The target was a type 1 fimbrial protein from Serratia.

Target sequence: MRRFIVLSIIFLSYTLTITEVEGKVFGEGRVHMSGDIIASACAIEAGSAFQSVNLGAIPIKNIEKEGYSSEVEFNIRLTNCELTPSYQRGFQGVRVTFDGVRSDDGMSIVTQGDAQGVGLVIKDALGKDVIPGVAQSEIGLSPGDMVLKYSLHLSKIRHQIKTGTFQANVRFMLEYL

Starting minibinder sequence: SIDLDIDIKIYEKKVTFEVYEDDEYLATYEIPLKNYLSMSEEDREFLLEAAFQNVVGKKKGYGFISFNKKLQ

This is the structural model for those sequences.
Amino acid sequence: MRRFIVLSIIFLSYTLTITEVEGKVFGEGRVHMSGDIIASACAIEAGSAFQSVNLGAIPIKNIEKEGYSSEVEFNIRLTNCELTPSYQRGFQGVRVTFDGVRSDDGMSIVTQGDAQGVGLVIKDALGKDVIPGVAQSEIGLSPGDMVLKYSLHLSKIRHQIKTGTFQANVRFMLEYL
Amino acid sequence: SIDLDIDIKIYEKKVTFEVYEDDEYLATYEIPLKNYLSMSEEDREFLLEAAFQNVVGKKKGYGFISFNKKLQ
């Protein structure tokens, strides 16, 4: 017996139009979600909303010697900013909060993978450290499209640093004011 | 209110979140499979919520950034 009642329940959630894709699909699911539309000052460009940033290879020696790596830039692109939506109070600014798994001192985001002894530090456009979980200063909005500019580096957070691959996962939240 | 369907597909090297309203395509968000597999359940749930919230619009926007590096 290889056909289960579970297949029947899941089948009720699917449309008959499972899309054929170029790549092989190893799994899929569908989620139905409902909510209320509330005015937002801007849309986050899809590639900015879910970003994968390749930092390249960074020599361990620079971090051991200086305590930190060189800076790498990244951006969050906002589109269709509307400062005075019809029938609503206008927007003037945005606050960004970055967060993730915090280091012990709360000043960096912990990495995963083979590499150890480093934490990820984010800086705003003014070069100020972004504290994980703390809303940054308000940034003025521009109508149309705009770009929020940031940078990051790795800081030494342990006495010993191990080489290897790593991944740092960062959430962000924008609050329109 | 708005009703959205989010289709989550796992490929060889990526995971996609395709957002629809009544079969009308609205947006696609994607993340490398390696990153998706290594994150916590809470982070995976956050990705789904972020995909939804960015379409319905609120006084807040949400996003997720994965940084990959080789330390050598």
């Amino acid at each position: 017996m290889r056909r289960f009642i579970v297949l029947s329940i899941i089948f009720l959630s699917y449309t008959l139009t499972i899309t054929e894709v170029e790549g092989k699909v190893f799994g899929e699911g569908r989620v139905h979600m409902s909510g209320d539309i509330i005015a937002s000052a801007c849309a986050i460009e899809a590639g900015s909303a879910f970003q994968s940033v390749n930092l390249g290879a960074i020599p361990i020696k620079n971090i051991e010697k200086e305590g930190y790596s060189s800076e790498v830039e990244f951006n969050i692109r906002l589109t269709n900013c509307e400062l005075t939506p019809s029938y609503q109070r206008g927007f003037q600014g945005v606050r960004v909060t970055f967060d993730g798994v915090r280091s012990d001192d709360g000043m960096s985001i912990v990495t995963q993978g083979d590499a150890q002894g480093v934490g990820l530090v984010i800086k705003d456009a003014l070069g100020k450290d972004v504290i994980p979980g703390v809303a940054q200063s308000e940034i003025g909005l521009s109508p149309g499209d705009m770009v929020l500019k940031y940078s990051l580096h790795l800081s030494k957070i342990r006495h010993q640093i191990k080489t290897g691959t790593f991944q740092a996962n960062v959430r962000f939240m924008l609050e329109y004011l | 209110s708005i009703d959205l369907d989010i289709d989550i597909k796992i490929y060889e090297k990526k995971v996609t979140f395709e957002v629809y309203e009544d079969d009308e395509y609205l947006a696609t968000y994607e993340i490398p499979l390696k990153n998706y597999l290594s994150m916590s359940e809470e982070d995976r749930e956050f990705l789904l919520e972020a995909a939804f919230q960015n379409v319905v619009g609120k006084k807040k926007g949400y996003g997720f950034i994965s940084f990959n590096k080789k330390l050598q």

All structures and binding effects described here were computed rather than measured, and would need confirmation by experiment.

The first candidate combined F52Y and F67L. Binder Phe52, in the second helix, lay against target Met33, Ser34 and Gly35, while Phe67, in the fourth strand, sat among target Val53, Leu55, Phe74, Leu120, Leu152, Ala168 and Val170. The calculation favored neither design, and the starting sequence remained the current lead. Tyr52 added hydrogen bonds to the backbone of target Ser34 and Gly35. Leu67 no longer reached Phe74 or Val170 but kept the rest of the pocket, suggesting that an aromatic ring was not essential there.

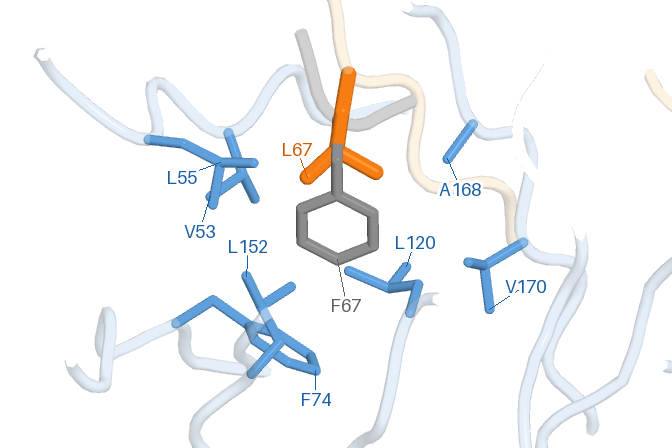
Close-up of F67L, with the old side chain in gray, the new one in orange and target residues, including Val53, Phe74, Leu120 and Leu152, in blue. Only one of the repeated predictions is pictured each time, with dashes for its possible hydrogen bonds; some don't hold up in repeat predictions, and the text doesn't count them.

The edit I10S altered a first-strand residue that rested on target Gly27 and formed backbone hydrogen bonds with it and Phe26. The candidate was about as likely to bind, by the model, and was not retained. Ser10 made the same contacts, probably because pairing between strands depends mostly on main-chain atoms.

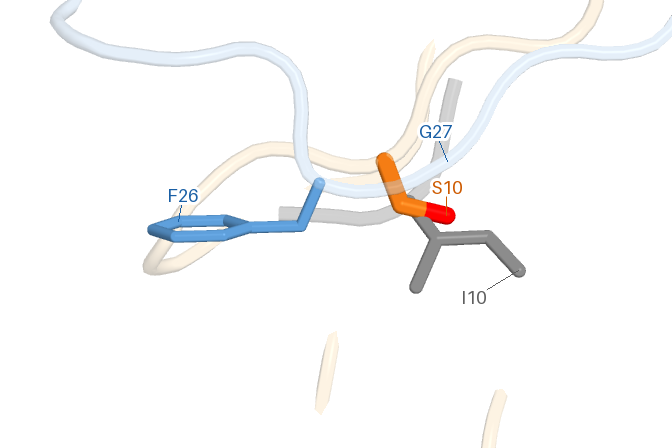
Close-up of I10S with target Phe26 and Gly27.

F67L was next paired with K69F. Binder Phe67 filled its hydrophobic pocket, and Lys69, further along the strand, touched target Leu55, Gly56 and Phe166. This candidate was a better predicted binder and became the current lead. Leu67 contacted target Val53, Leu120, Leu152 and Ala168, while Phe69 kept Leu55 and Phe166 and also reached Ile58, Thr111 and Leu154. Replacing a charge with a ring plausibly suited these largely nonpolar surroundings. The earlier neutral result involving F67L pointed toward K69F as the source of the gain, although neither edit was tested alone.

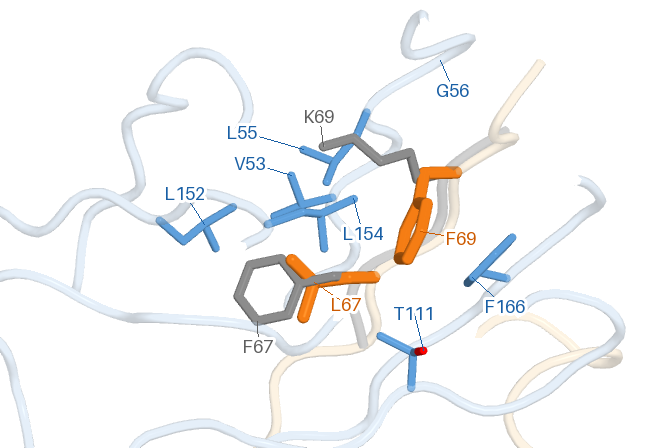
Close-up of F67L and K69F with target residues including Val53, Leu55, Thr111, Leu152, Leu154 and Phe166.

V55S changed a second-helix residue that had no stable contact with the target. The calculation strongly disfavored it, and it was discarded. Ser55 made no stable contact either, but binder Phe17 lost target Phe50, and binder Tyr29 lost target Ala46 and Ala49, despite some gains elsewhere. Serine in place of a hydrophobic side chain may have loosened the part of the binder that held these aromatic residues in position.

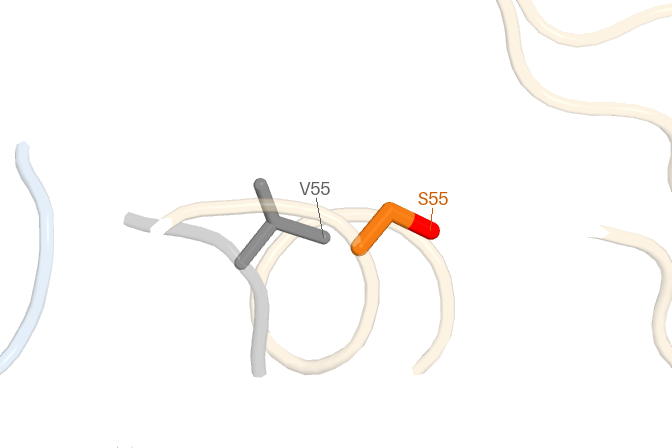
Close-up of V55S, with no target residue near enough to be drawn.

In the first strand, I6M replaced a residue whose backbone was hydrogen-bonded to target Val31. The result was inferior by the score and was dropped. Met6 preserved that pairing, but binder Leu48 drew away from target Val31 and Met33, and binder Asp5 from target Arg30. Branched isoleucine favors strands and may have supported the neighboring packing better than flexible methionine.

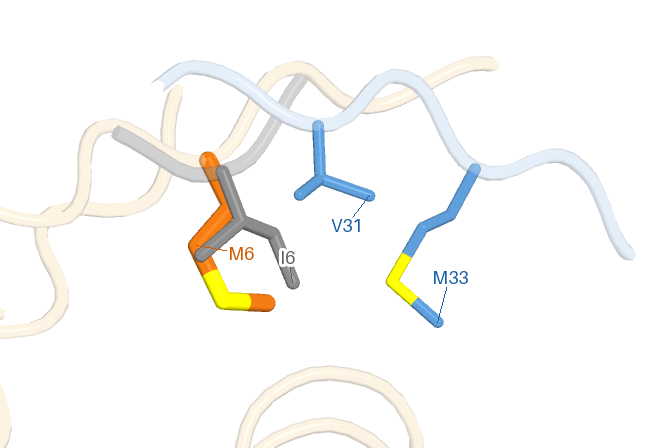
Close-up of I6M with target Val31 and Met33.

I8V shortened another residue of that strand, one paired through its backbone with target Gly29. The score was essentially unchanged, so the current lead stood. Val8 kept the pairing, while binder Leu48 lost target Met33 and binder Asn35 gained a hydrogen bond to target Asn169. Valine shares the branching of isoleucine, which probably made the exchange easy to accommodate.

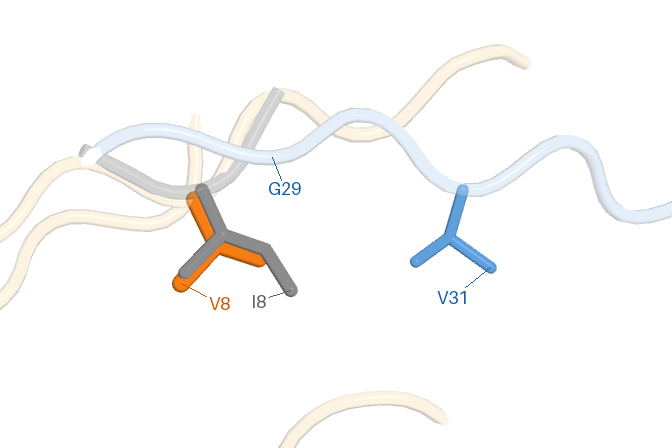
Close-up of I8V with target Gly29 and Val31.

With F69M, the edit fell on the ring that touched target Leu55, Ile58, Thr111, Leu154 and Phe166. This gave a comparable predicted binder, which was not carried forward. Met69 retained all of those neighbors except Thr111. The site therefore appeared to accept a large nonpolar side chain whether or not it was aromatic.

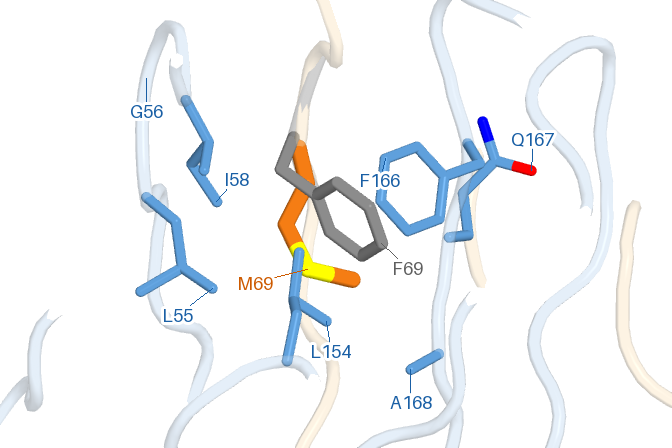
Close-up of F69M with target residues including Leu55, Ile58, Leu154 and Phe166.

L67M varied the leucine lodged among target Val53, Leu120, Leu152 and Ala168. By the model, binding was neither more nor less likely, and the leucine was kept. Met67 touched Leu120 and Leu152 and remained backbone-bonded to Ala168, although it gave up Val53. Hydrophobic character seemed to matter more than exact shape in this pocket.

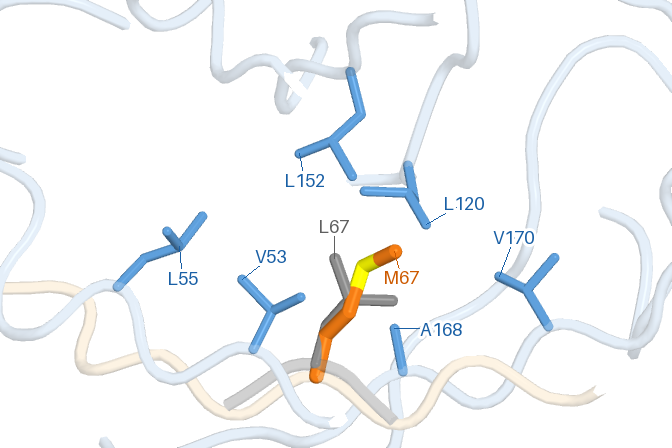
Close-up of L67M with target residues including Val53, Leu120, Leu152 and Ala168.

N54W placed a bulky ring in the second helix, where binder Asn54 had only grazed target Ile44 and Ala49. The candidate was a much poorer predicted binder and was set aside. Trp54 hydrogen-bonded to the backbone of target Ile44 and lay against Ala46 and Phe50. However, binder Phe17 lost target Phe50 and binder Tyr29 lost target Ala46 and Ala49, just as with V55S. The tryptophan probably competed for a surface that these residues already covered well.

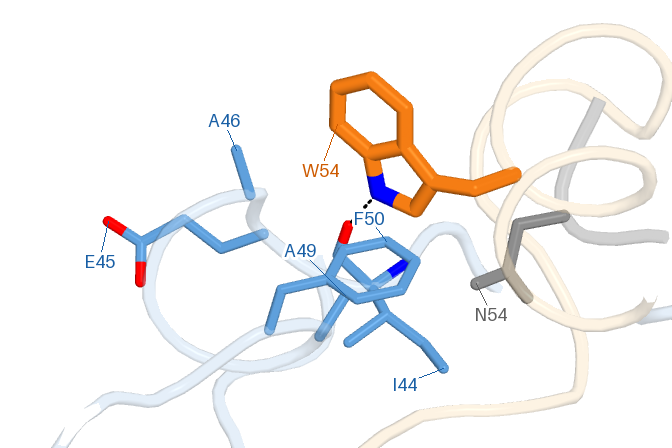
Close-up of N54W with target residues including Ile44, Ala46, Ala49 and Phe50.

The next edit, A27K, lay in the third strand, where the alanine made no lasting contact with the target. The calculation favored this candidate, and it became the current lead. Lys27 had no lasting target contact either, though a backbone hydrogen bond appeared between binder Val56 and target Ile38. The effect was presumably indirect, as the contacts offered no clear explanation.

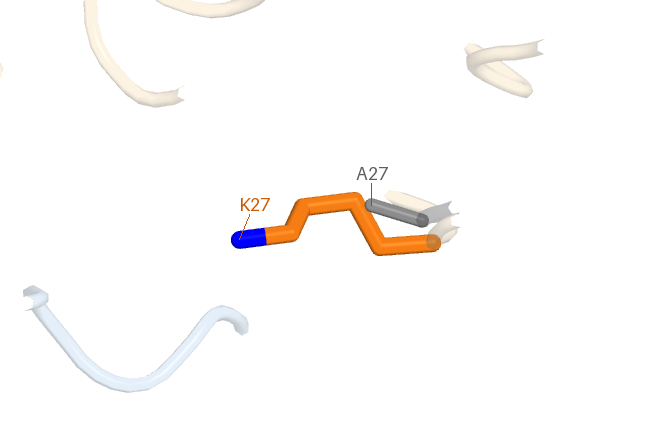
Close-up of A27K, with no target residue within drawing range.

I10V and L71I were introduced together. Binder Ile10 paired with target Phe26 and Gly27, while Leu71, near the end of the fourth strand, touched target Ile58, Ala115, Val118 and Phe166. The candidate was level with the current lead by the score, and neither edit was adopted. Val10 reproduced the original contacts, as serine had. Ile71 kept Val118 and Phe166 but exchanged Ile58 and Ala115 for Ile60, Ile63, Ile161 and Thr163, suggesting that this hydrophobic region could be filled in more than one way.

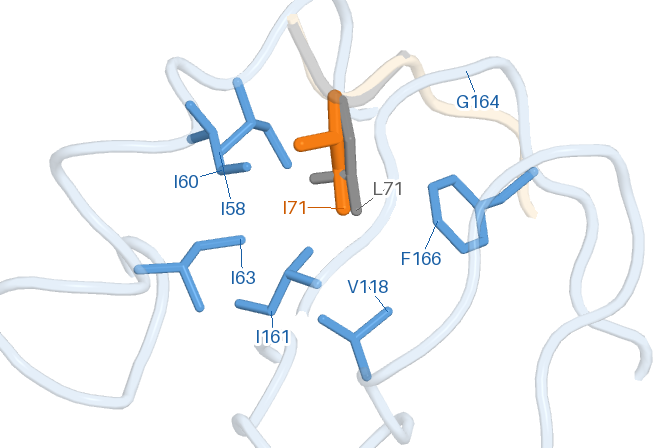
Close-up of L71I with target residues including Ile58, Ile60, Ile63, Val118, Ile161 and Phe166.

G61Q added a side chain to a fourth-strand glycine that was backbone-bonded to target Leu174. The model made this candidate less likely to bind, and the glycine stayed. Gln61 kept the pairing, touched target Ile44 and Tyr176, and formed hydrogen bonds with Tyr176 and the backbone of Cys42. These additions brought no net benefit, perhaps because the site was too tight or too nonpolar for a glutamine.

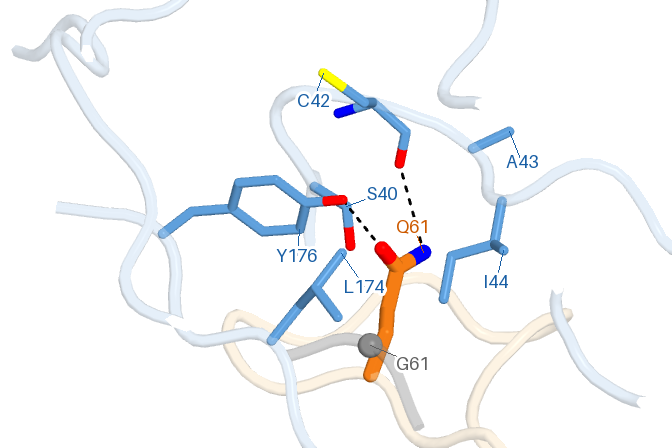
Close-up of G61Q with target residues including Cys42, Ile44, Leu174 and Tyr176.

A51N enlarged a second-helix alanine that had only marginal contact with target Phe50. It proved far inferior by the score and was rejected. Asn51 pressed against Phe50, while binder Phe17 lost that ring and binder Leu48 lost target Met33. A larger, polar residue that is less suited to helices likely disturbed the nonpolar packing here. As with V55S and N54W, a large decline coincided with separation of binder Phe17 from target Phe50.

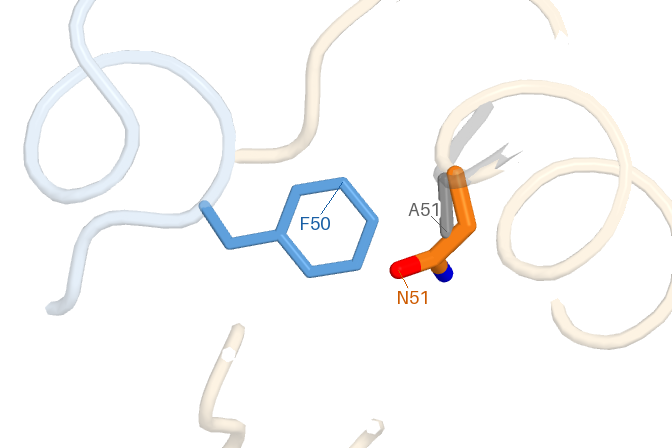
Close-up of A51N with target Phe50.

Another candidate carried E42Q and L71H. Binder Glu42, in the second helix, lightly contacted target Arg171, and Leu71 sat among target Ile58, Ala115, Val118 and Phe166. The pair was disfavored by the calculation and was not kept. Gln42 had no stable target contact, and His71 kept Val118 and gained Thr163 but lost Ile58, Ala115 and Phe166. Removing a negative charge near the arginine, putting a polar ring in a hydrophobic site, or both could have been responsible.

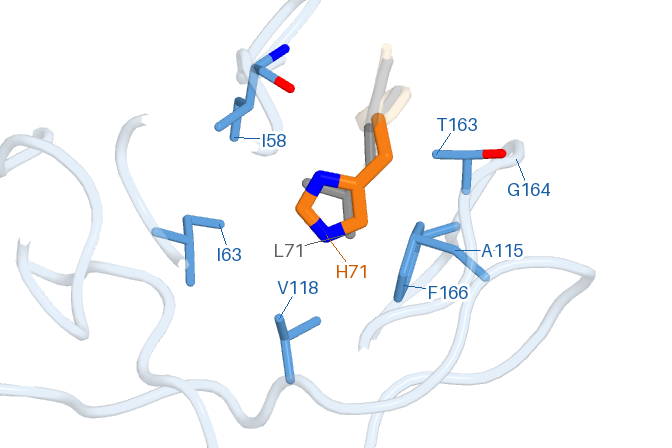
Close-up of L71H with target residues including Ile58, Ala115, Val118, Thr163 and Phe166.

L67R brought a positive charge to the position surrounded by target Val53, Leu120, Leu152 and Ala168. A poorer predicted binder resulted, leaving the current lead in place. Arg67 hydrogen-bonded to target Gln51 and touched Val53 and Leu55, but no longer reached Leu120 or Leu152. Phenylalanine, leucine and methionine had all contacted those leucines, so the charged group probably avoided the nonpolar interior and left it underfilled.

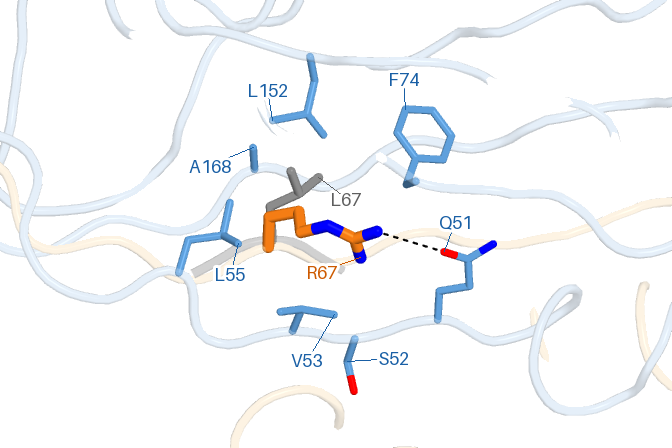
Close-up of L67R with target residues including Gln51, Val53, Leu55 and Leu152.

E42V, made on its own, replaced the glutamate at the fringe of target Arg171. This candidate was less likely to bind, by the model, and was not pursued. Val42, like Gln42, made no stable target contact. Both edits removed a negative charge near the arginine, consistent with a useful electrostatic attraction. The result also meant that the earlier decline could not be assigned to L71H alone.

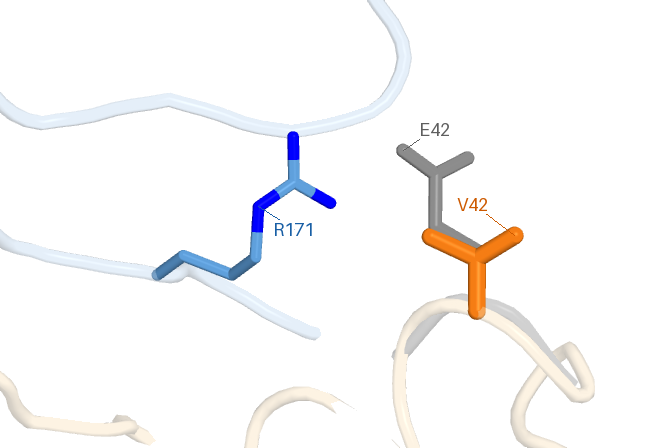
Close-up of E42V with target Arg171.

F64L reduced a fourth-strand residue that lay against target Asn169, Val170 and Arg171 and formed backbone hydrogen bonds with Ala49 and Gln51. The candidate was superior by the score and became the current lead. Leu64 kept the backbone bonds and the Asn169 contact but no longer touched Val170 or Arg171. Hydrogen bonds appeared from binder Ser38 to target Gln167 and from binder Ser66 to target Asn169, while binder Ala50 lost target Phe50. The smaller side chain may have relieved crowding and allowed these polar groups to meet.

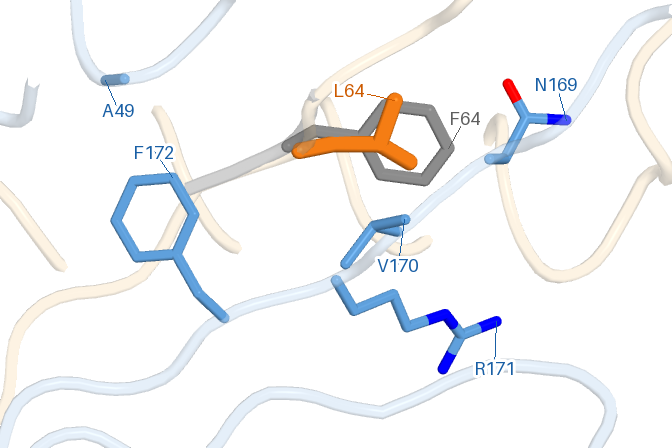
Close-up of F64L with target residues including Ala49, Asn169, Val170 and Arg171.

The best design overall carried A27K, F64L, F67L and K69F. It was a far better predicted binder than the starting design, and its interface was modelled with confidence.

Final sequence: SIDLDIDIKIYEKKVTFEVYEDDEYLKTYEIPLKNYLSMSEEDREFLLEAAFQNVVGKKKGYGLISLNFKLQ

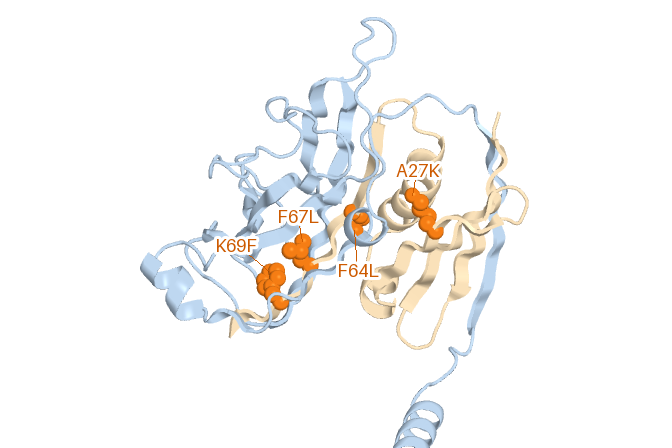
The whole final complex, with the target in pale blue, the binder in pale orange and side chains that differ from the start as orange spheres.

Taken together, the predictions favored a binder that paired backbone to backbone with the target along two strands. The first ran beside target Phe26 to Gly35, preferring isoleucine over methionine at binder position 6 while tolerating smaller residues at 8 and 10. The fourth lay between target segments Ala49 to Ile60 and Gly164 to Tyr176. Along it, binder Ile65 met target Phe74 and Phe172, and the favored residues were leucine, methionine or phenylalanine at 67, phenylalanine or methionine at 69, and leucine or isoleucine at 71. Glycine suited position 61, and leucine outperformed phenylalanine at 64.

Beyond those strands, the calculations favored keeping binder Phe17 and Tyr29 against target Phe50, acidic Glu42 and Asp43 near target Arg171, and, for unclear reasons, lysine at binder position 27. They argued against a charge in the pocket at 67 and against disturbing the second helix with a larger polar residue at 51, a bulky ring at 54 or a small polar residue at 55. New contacts made by an edited side chain were not enough to improve predicted binding, particularly when they displaced existing hydrophobic packing.